Student: Which surface does this minibinder cover on its target, a thiamine-binding protein domain-containing protein from Pezizomycotina?
Target: MATGTTPAACIADFCLIPMGIGSPSVTPYIAEVQKLLEQCEGITFTMHSFGTTVEGSWDAVTKAIGRAHESMHENGVPRVHSSIRIGTRTDKPQTAQDKVDSVRKYLAESEGKSESSAK
Starting binder: GARRRLRAIFYGGDFEALERVLAGAWRIAEERGEPLDRLNLDVYEFNKYVVEEEDDEEVLEALLRVAEEGDEEALERLYDAYEEWLAMVQ

The predicted pose of the binder on its target:
Amino acid sequence: MATGTTPAACIADFCLIPMGIGSPSVTPYIAEVQKLLEQCEGITFTMHSFGTTVEGSWDAVTKAIGRAHESMHENGVPRVHSSIRIGTRTDKPQTAQDKVDSVRKYLAESEGKSESSAK
Amino acid sequence: GARRRLRAIFYGGDFEALERVLAGAWRIAEERGEPLDRLNLDVYEFNKYVVEEEDDEEVLEALLRVAEEGDEEALERLYDAYEEWLAMVQ
Repeated sequence: MATGTTPAACIADFCLIPMGIGSPSVTPYIAEVQKLLEQCEGITFTMHSFGTTVEGSWDAVTKAIGRAHESMHENGVPRVHSSIRIGTRTDKPQTAQDKVDSVRKYLAESEGKSESSAK
Repeated sequence: GARRRLRAIFYGGDFEALERVLAGAWRIAEERGEPLDRLNLDVYEFNKYVVEEEDDEEVLEALLRVAEEGDEEALERLYDAYEEWLAMVQ
């Protein structure tokens, strides 16, 4: 529909890579993105080294990703590369927490945190 | 094994481990006079490739040692694997 709505339930995985900074020191830029995402309304997120899982409406999620790019540019990064994977569904009732919990559970099982015996 | 630990590190948000891998690659690339403009992207993609798809246990162990402690011998091994991968995906 030309005036249709966007999906109300969306989960995305996105990865931001600052380029053209002349340095491997990416962490300060990622930390600023985390601060930005903490201020974004209508989303929940989990940040890790390979990217960020974010959940909310389509509009909130895609806006958050765009703001993350702008955060890096505002901090002087001339080029930002991102990989984005987005999914939506309508066949189950979903809260932001439910989708985040499902992704966290899958990632935790794949990562083997409790069995890694990091000690 | 090594893959499970690597997933725990990088999906657990250990940015110091990520930065050790990037910094190691930068040091070797600078020593070898190689282009640096895409290095963050290419090393990042290689890191993901190793954690998710690599079957060579020596490469997995090398990444683990660099990620956990910045092991210099492992870094040399890992960088050679990166160059082989880069040549393959170009």

Tutor: It covers strands bearing target C15, I17, M19, M47, H48 and H81, a loop from I21 to S25, the helix bearing V26, T27 and I30, and a loop with S49 and F50. Three binder helices and their connecting loops lie against this surface. Every structure and binding effect here is computed, not measured.

Student: Calling the best binder so far the template, what does the binder change N47L do?

Tutor: It is predicted to be helpful. Binder N47, in the third helix, rests against target F50, and leucine keeps that contact. A nonpolar side chain probably suits the aromatic ring better than an amide does. This mutant becomes the template.

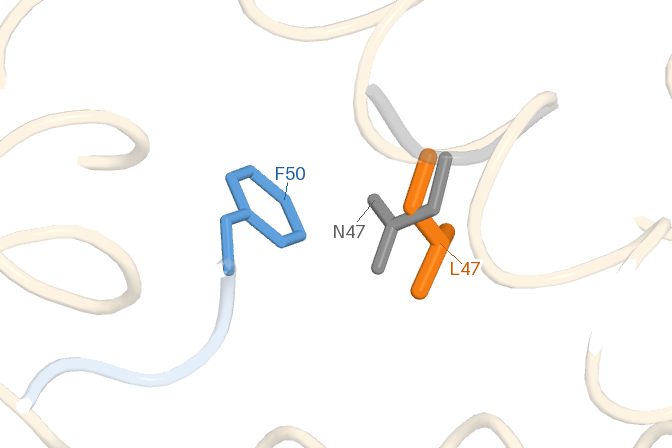
N47L beside target F50, with the old side chain gray, the new one orange and the target blue. Each close-up shows one of several predicted models, with close polar atoms joined by dashes; the text goes by what most predictions agree on, which may be fewer bonds.

Student: What about N40L+K48D?

Tutor: Predicted affinity is lower, so the template stays. In the third helix, binder N40 hydrogen-bonds to the backbone of target P18 and S23. Leucine cannot do that, and only grazes target I17 and M19. Binder K48 lies against target F50, which the shorter aspartate hardly reaches. Binder D37 gains contact with target M19, but either loss could outweigh that.

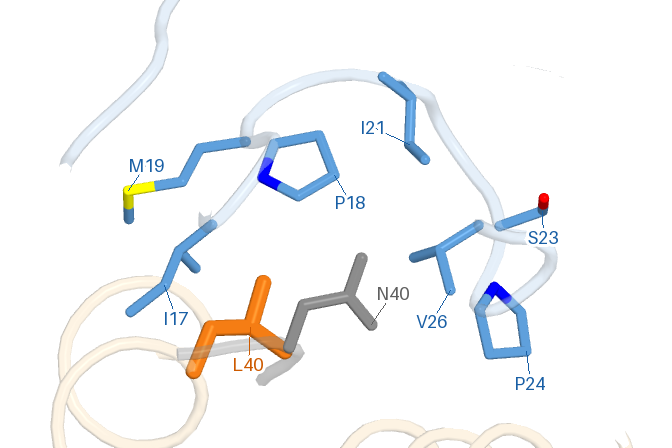
N40L with target I17, P18, M19, I21, S23, P24 and V26.

Student: How does L18K+W26H fare?

Tutor: It is expected to be a much weaker binder, and is dropped. In the second helix, binder L18 touches target S49, while W26 lies along target G22, S23 and P24. The mutant has no reliable placement, so its contacts are unknown. Burying a charge or shrinking the broad ring could each be costly.

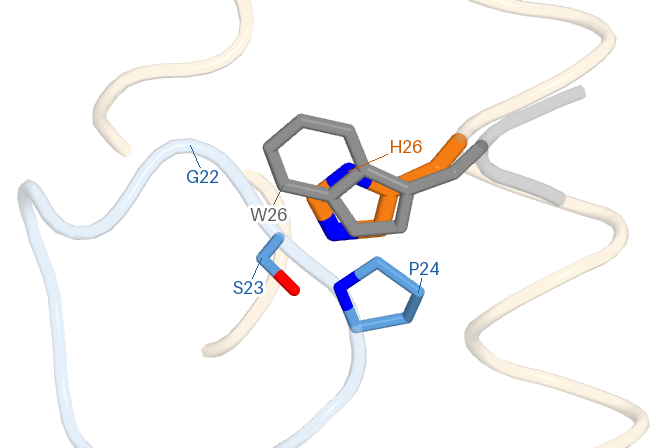
W26H with target G22, S23 and P24.

Student: And F15I?

Tutor: That is computed to be strongly unfavorable. Binder F15, in the second helix, reaches target I30, M47, H48 and S49. Isoleucine touches target T27 and S49 instead. It is still hydrophobic, but seems too short to fill the ring's space. The template keeps F15.

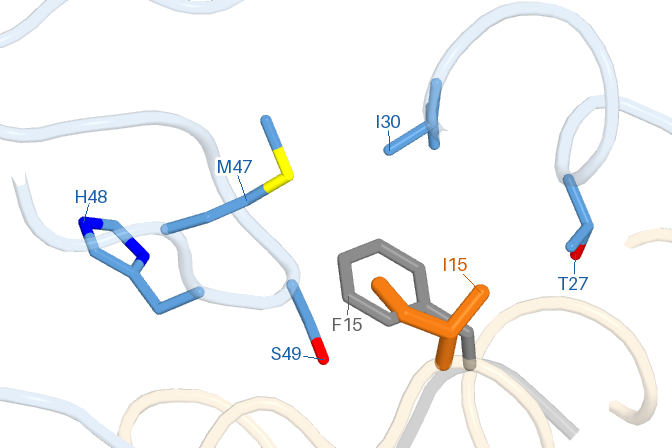
F15I with target T27, I30, M47, H48 and S49.

Student: What happens with E19K?

Tutor: Predicted affinity is far lower, and E19 stays. This second-helix glutamate hydrogen-bonds to target S25 and T27, whereas lysine merely rests against T27. Binder D14, F15 and A23 also lose contacts, while D37 gains some with target M19 and G20. The carboxylate may help hold the binder in position by accepting hydrogen bonds, which lysine's amino group cannot do.

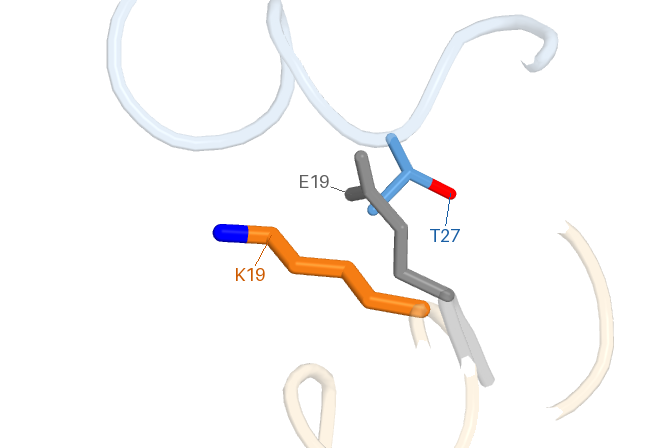
E19K near target T27, with the old binder laid onto the new pose.

Student: And the pair E19I+V51F?

Tutor: It is predicted to be very damaging, so neither change is kept. Isoleucine cannot make E19's hydrogen bonds, and phenylalanine adds bulk where binder V51, in the third helix, meets target F50. Both are plausible causes, but the mutant's placement is too uncertain to tell them apart.

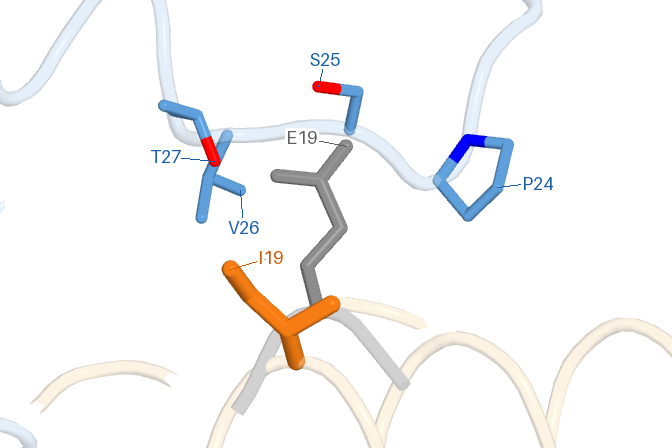
E19I with target P24, S25, V26 and T27.

Student: What does F10L do?

Tutor: The change is predicted to be very harmful. Binder F10, in the first helix, lies against target S49 and F50 and has backbone hydrogen bonding with S49. Leucine retains the bonding and the F50 contact, but no longer nestles against S49. The ring's flat shape may matter, though so small a difference in contacts hardly explains so large an effect. F10 stays.

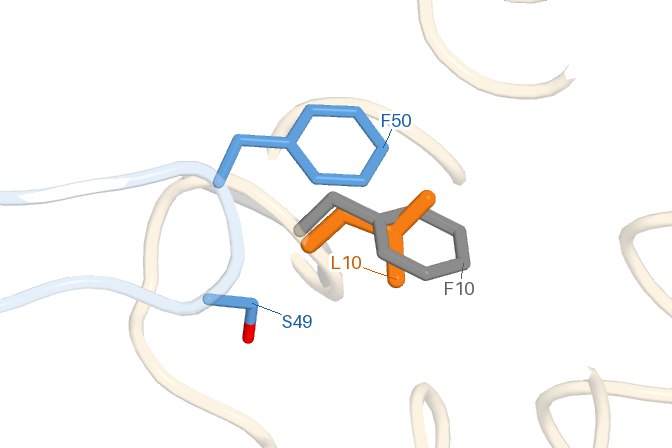
F10L near target S49 and F50, with the old binder laid onto the new pose.

Student: How about R38E?

Tutor: This mutant is expected to be a stronger binder. Binder R38 sits in a loop and only brushes target M19, and in the starting design it lies near the like charge of target R79. Glutamate forms a salt bridge with R79, probably turning repulsion into attraction. The template now carries N47L+R38E.

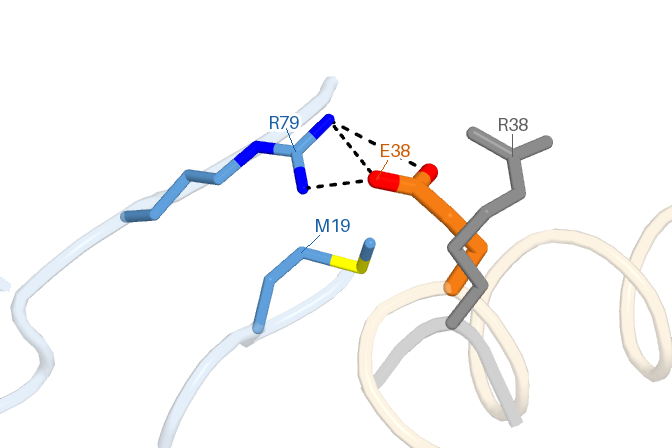
R38E with target M19 and R79.

Student: What comes of F15I+K48M?

Tutor: Predicted affinity is much lower, and the template stands. Isoleucine again gives up target I30, M47 and H48, touching T27 and S49. Binder K48 reaches target C15 and F50 in this template, while methionine keeps only F50. F15I has already been costly alone, so the drop cannot simply be assigned to K48M.

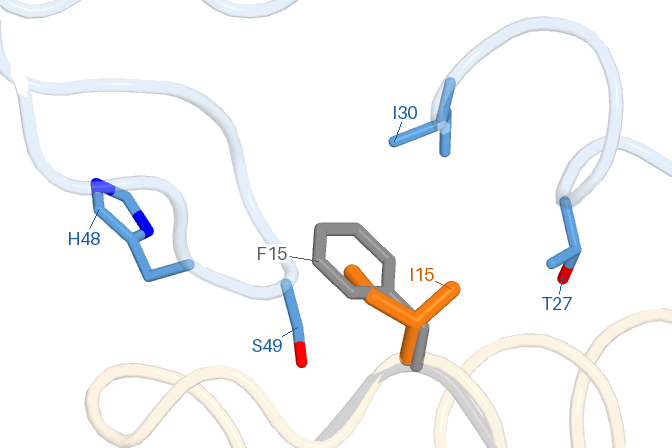
F15I near target T27, I30, H48 and S49, with the old binder laid onto the new pose.

Student: And Y11L?

Tutor: It is computed to be unfavorable. Binder Y11, in the first helix, sits against target H48 and F50, and leucine makes only glancing contact with them. A long aromatic side chain seems better able to span those rings, and the template keeps it.

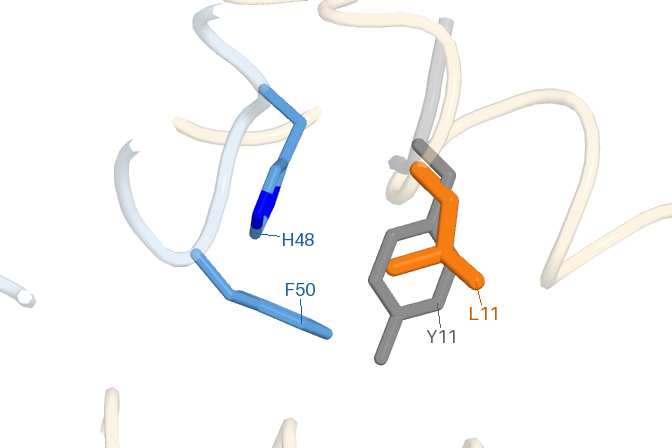
Y11L with target H48 and F50.

Student: What is the effect of L41Y?

Tutor: It is predicted to be tolerated, with essentially no change. Binder L41, in the third helix, contacts target M19 and H81, and so does tyrosine. There appears to be room for a ring, but no new partner for it. The template retains leucine.

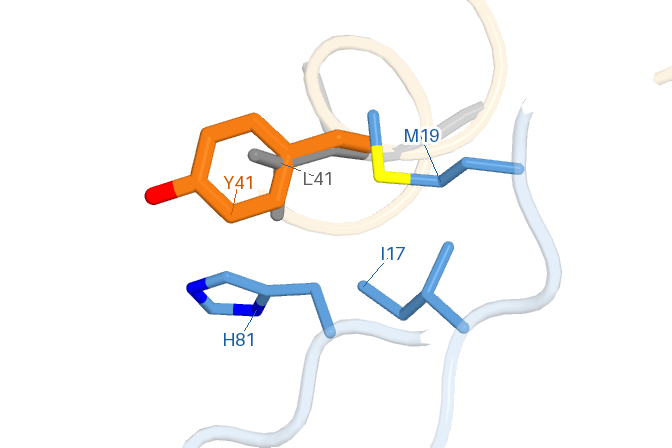
L41Y with target I17, M19 and H81.

Student: What does F15I do alone on the present template?

Tutor: It is predicted to be harmful, though less severely than before. Isoleucine now reaches target I30 as well as T27 and S49, which may soften the loss, but it still misses M47 and H48. The larger drop with F15I+K48M hints that methionine adds a cost of its own. F15 remains.

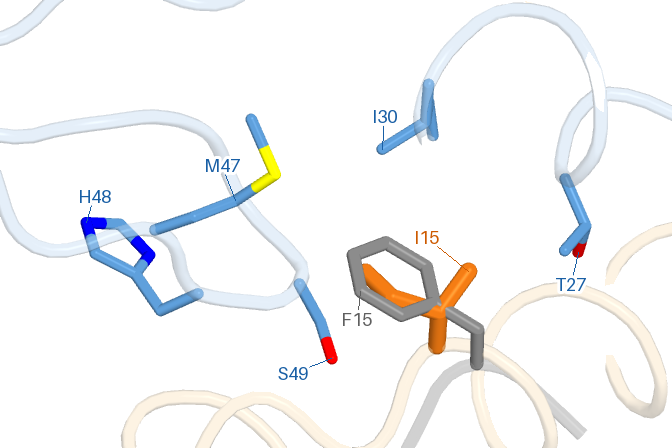
F15I with target T27, I30, M47, H48 and S49.

Student: How does D14E+A23Y turn out?

Tutor: The pair is predicted to be advantageous and joins the template. In the binder's loop, E14 keeps D14's backbone hydrogen bond with target S49. In the second helix, A23 touches only target P24, while tyrosine extends to S25 too. Binder F10 loses some hydrogen bonding with S49, though their backbone-to-backbone link survives. Wider coverage of the target loop is a plausible benefit, but neither change appears alone, so neither can take the credit.

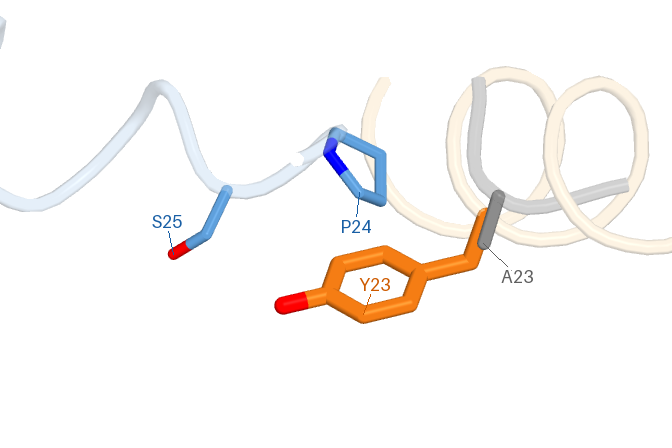
A23Y with target P24 and S25.

Student: What about F10W+D37H?

Tutor: It is expected to be a far weaker binder, and is set aside. Tryptophan enlarges the ring that meets target S49 and F50. Histidine removes a negative charge from binder D37, a loop residue just within reach of target M19 and R79. Crowding or lost attraction could be responsible, but no dependable pose emerges to settle it.

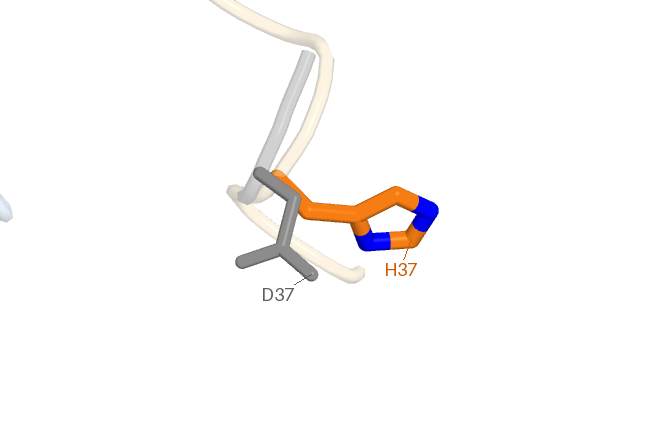
D37H, with the mutant laid onto the earlier design's pose and no target residue close enough to draw.

Student: And N40G?

Tutor: That is computed to be highly unfavorable, so N40 stays. Glycine loses the hydrogen bonds to the backbone of target P18 and S23, and only skims I17. Binder Y23 also loses target S25, while E19 gains a bond to the backbone of target T27 and L41 gains contact with target I17. Glycine may loosen the helix, but both it and leucine lack the amide, which suggests those hydrogen bonds matter.

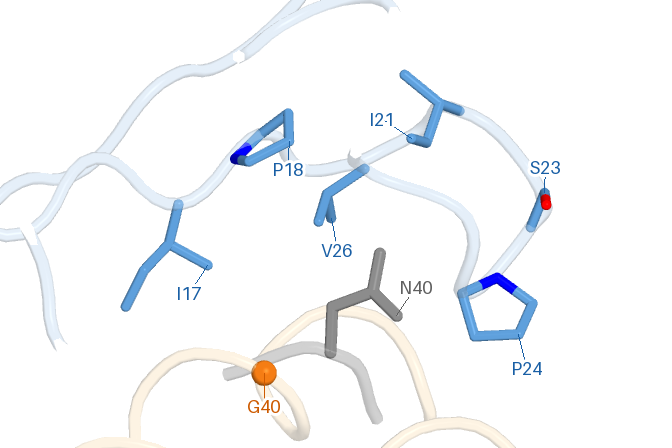
N40G with target I17, P18, I21, S23, P24 and V26.

Student: What does E19T+W26M do?

Tutor: It is predicted to be severely damaging, and is not kept. Binder E19 hydrogen-bonds to target T27, which the shorter threonine may not reach. Methionine lacks the flat face that W26 lays along target G22, S23 and P24. The mutant cannot be placed with confidence, so these explanations remain guesses.

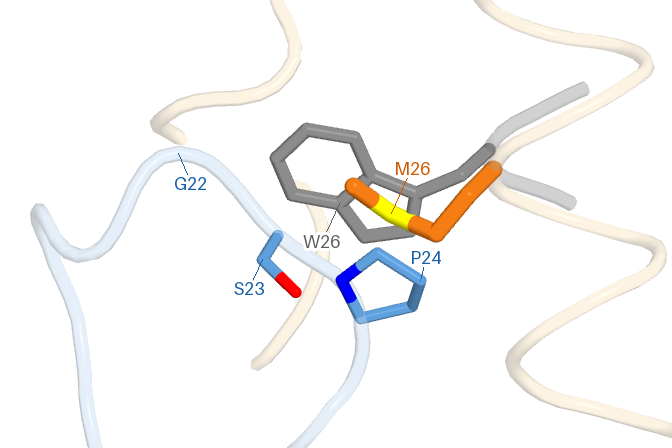
W26M near target G22, S23 and P24, with the mutant laid onto the earlier design's pose.

Student: Which design is best overall?

Tutor: The template carrying D14E+A23Y+R38E+N47L. Its predicted affinity is far higher than the starting binder's, and its interface is modelled with confidence.
Final binder: GARRRLRAIFYGGEFEALERVLYGAWRIAEERGEPLDELNLDVYEFLKYVVEEEDDEEVLEALLRVAEEGDEEALERLYDAYEEWLAMVQ

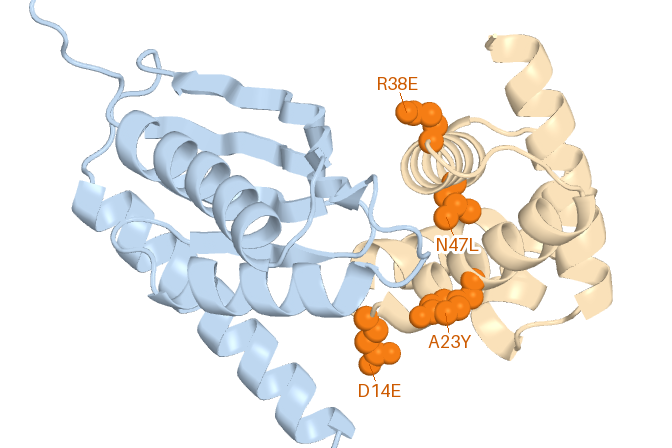
The whole final complex, with the target pale blue, the binder pale orange and side chains that differ from the start as orange spheres.

Student: So what does this target want from a binder?

Tutor: The predictions favor aromatic rings against the target stretch from M47 to F50: phenylalanine at binder 10 and 15, and tyrosine at 11. They also favor nonpolar leucine at binder 47 beside target F50. Binder 41 accepts leucine or tyrosine against target M19 and H81.

The favored polar partners are binder N40 for the backbone of target P18 and S23, E19 for target T27, and E38 for target R79. Binder W26 and Y23 cover the target loop from G22 to S25, although their support comes only from paired changes, as does that for E14, L18, K48 and V51.

The predictions argue against swapping the rings at binder 10, 11 or 15 for smaller aliphatic side chains, removing the amide at 40, or putting a positive charge at 19 or 38.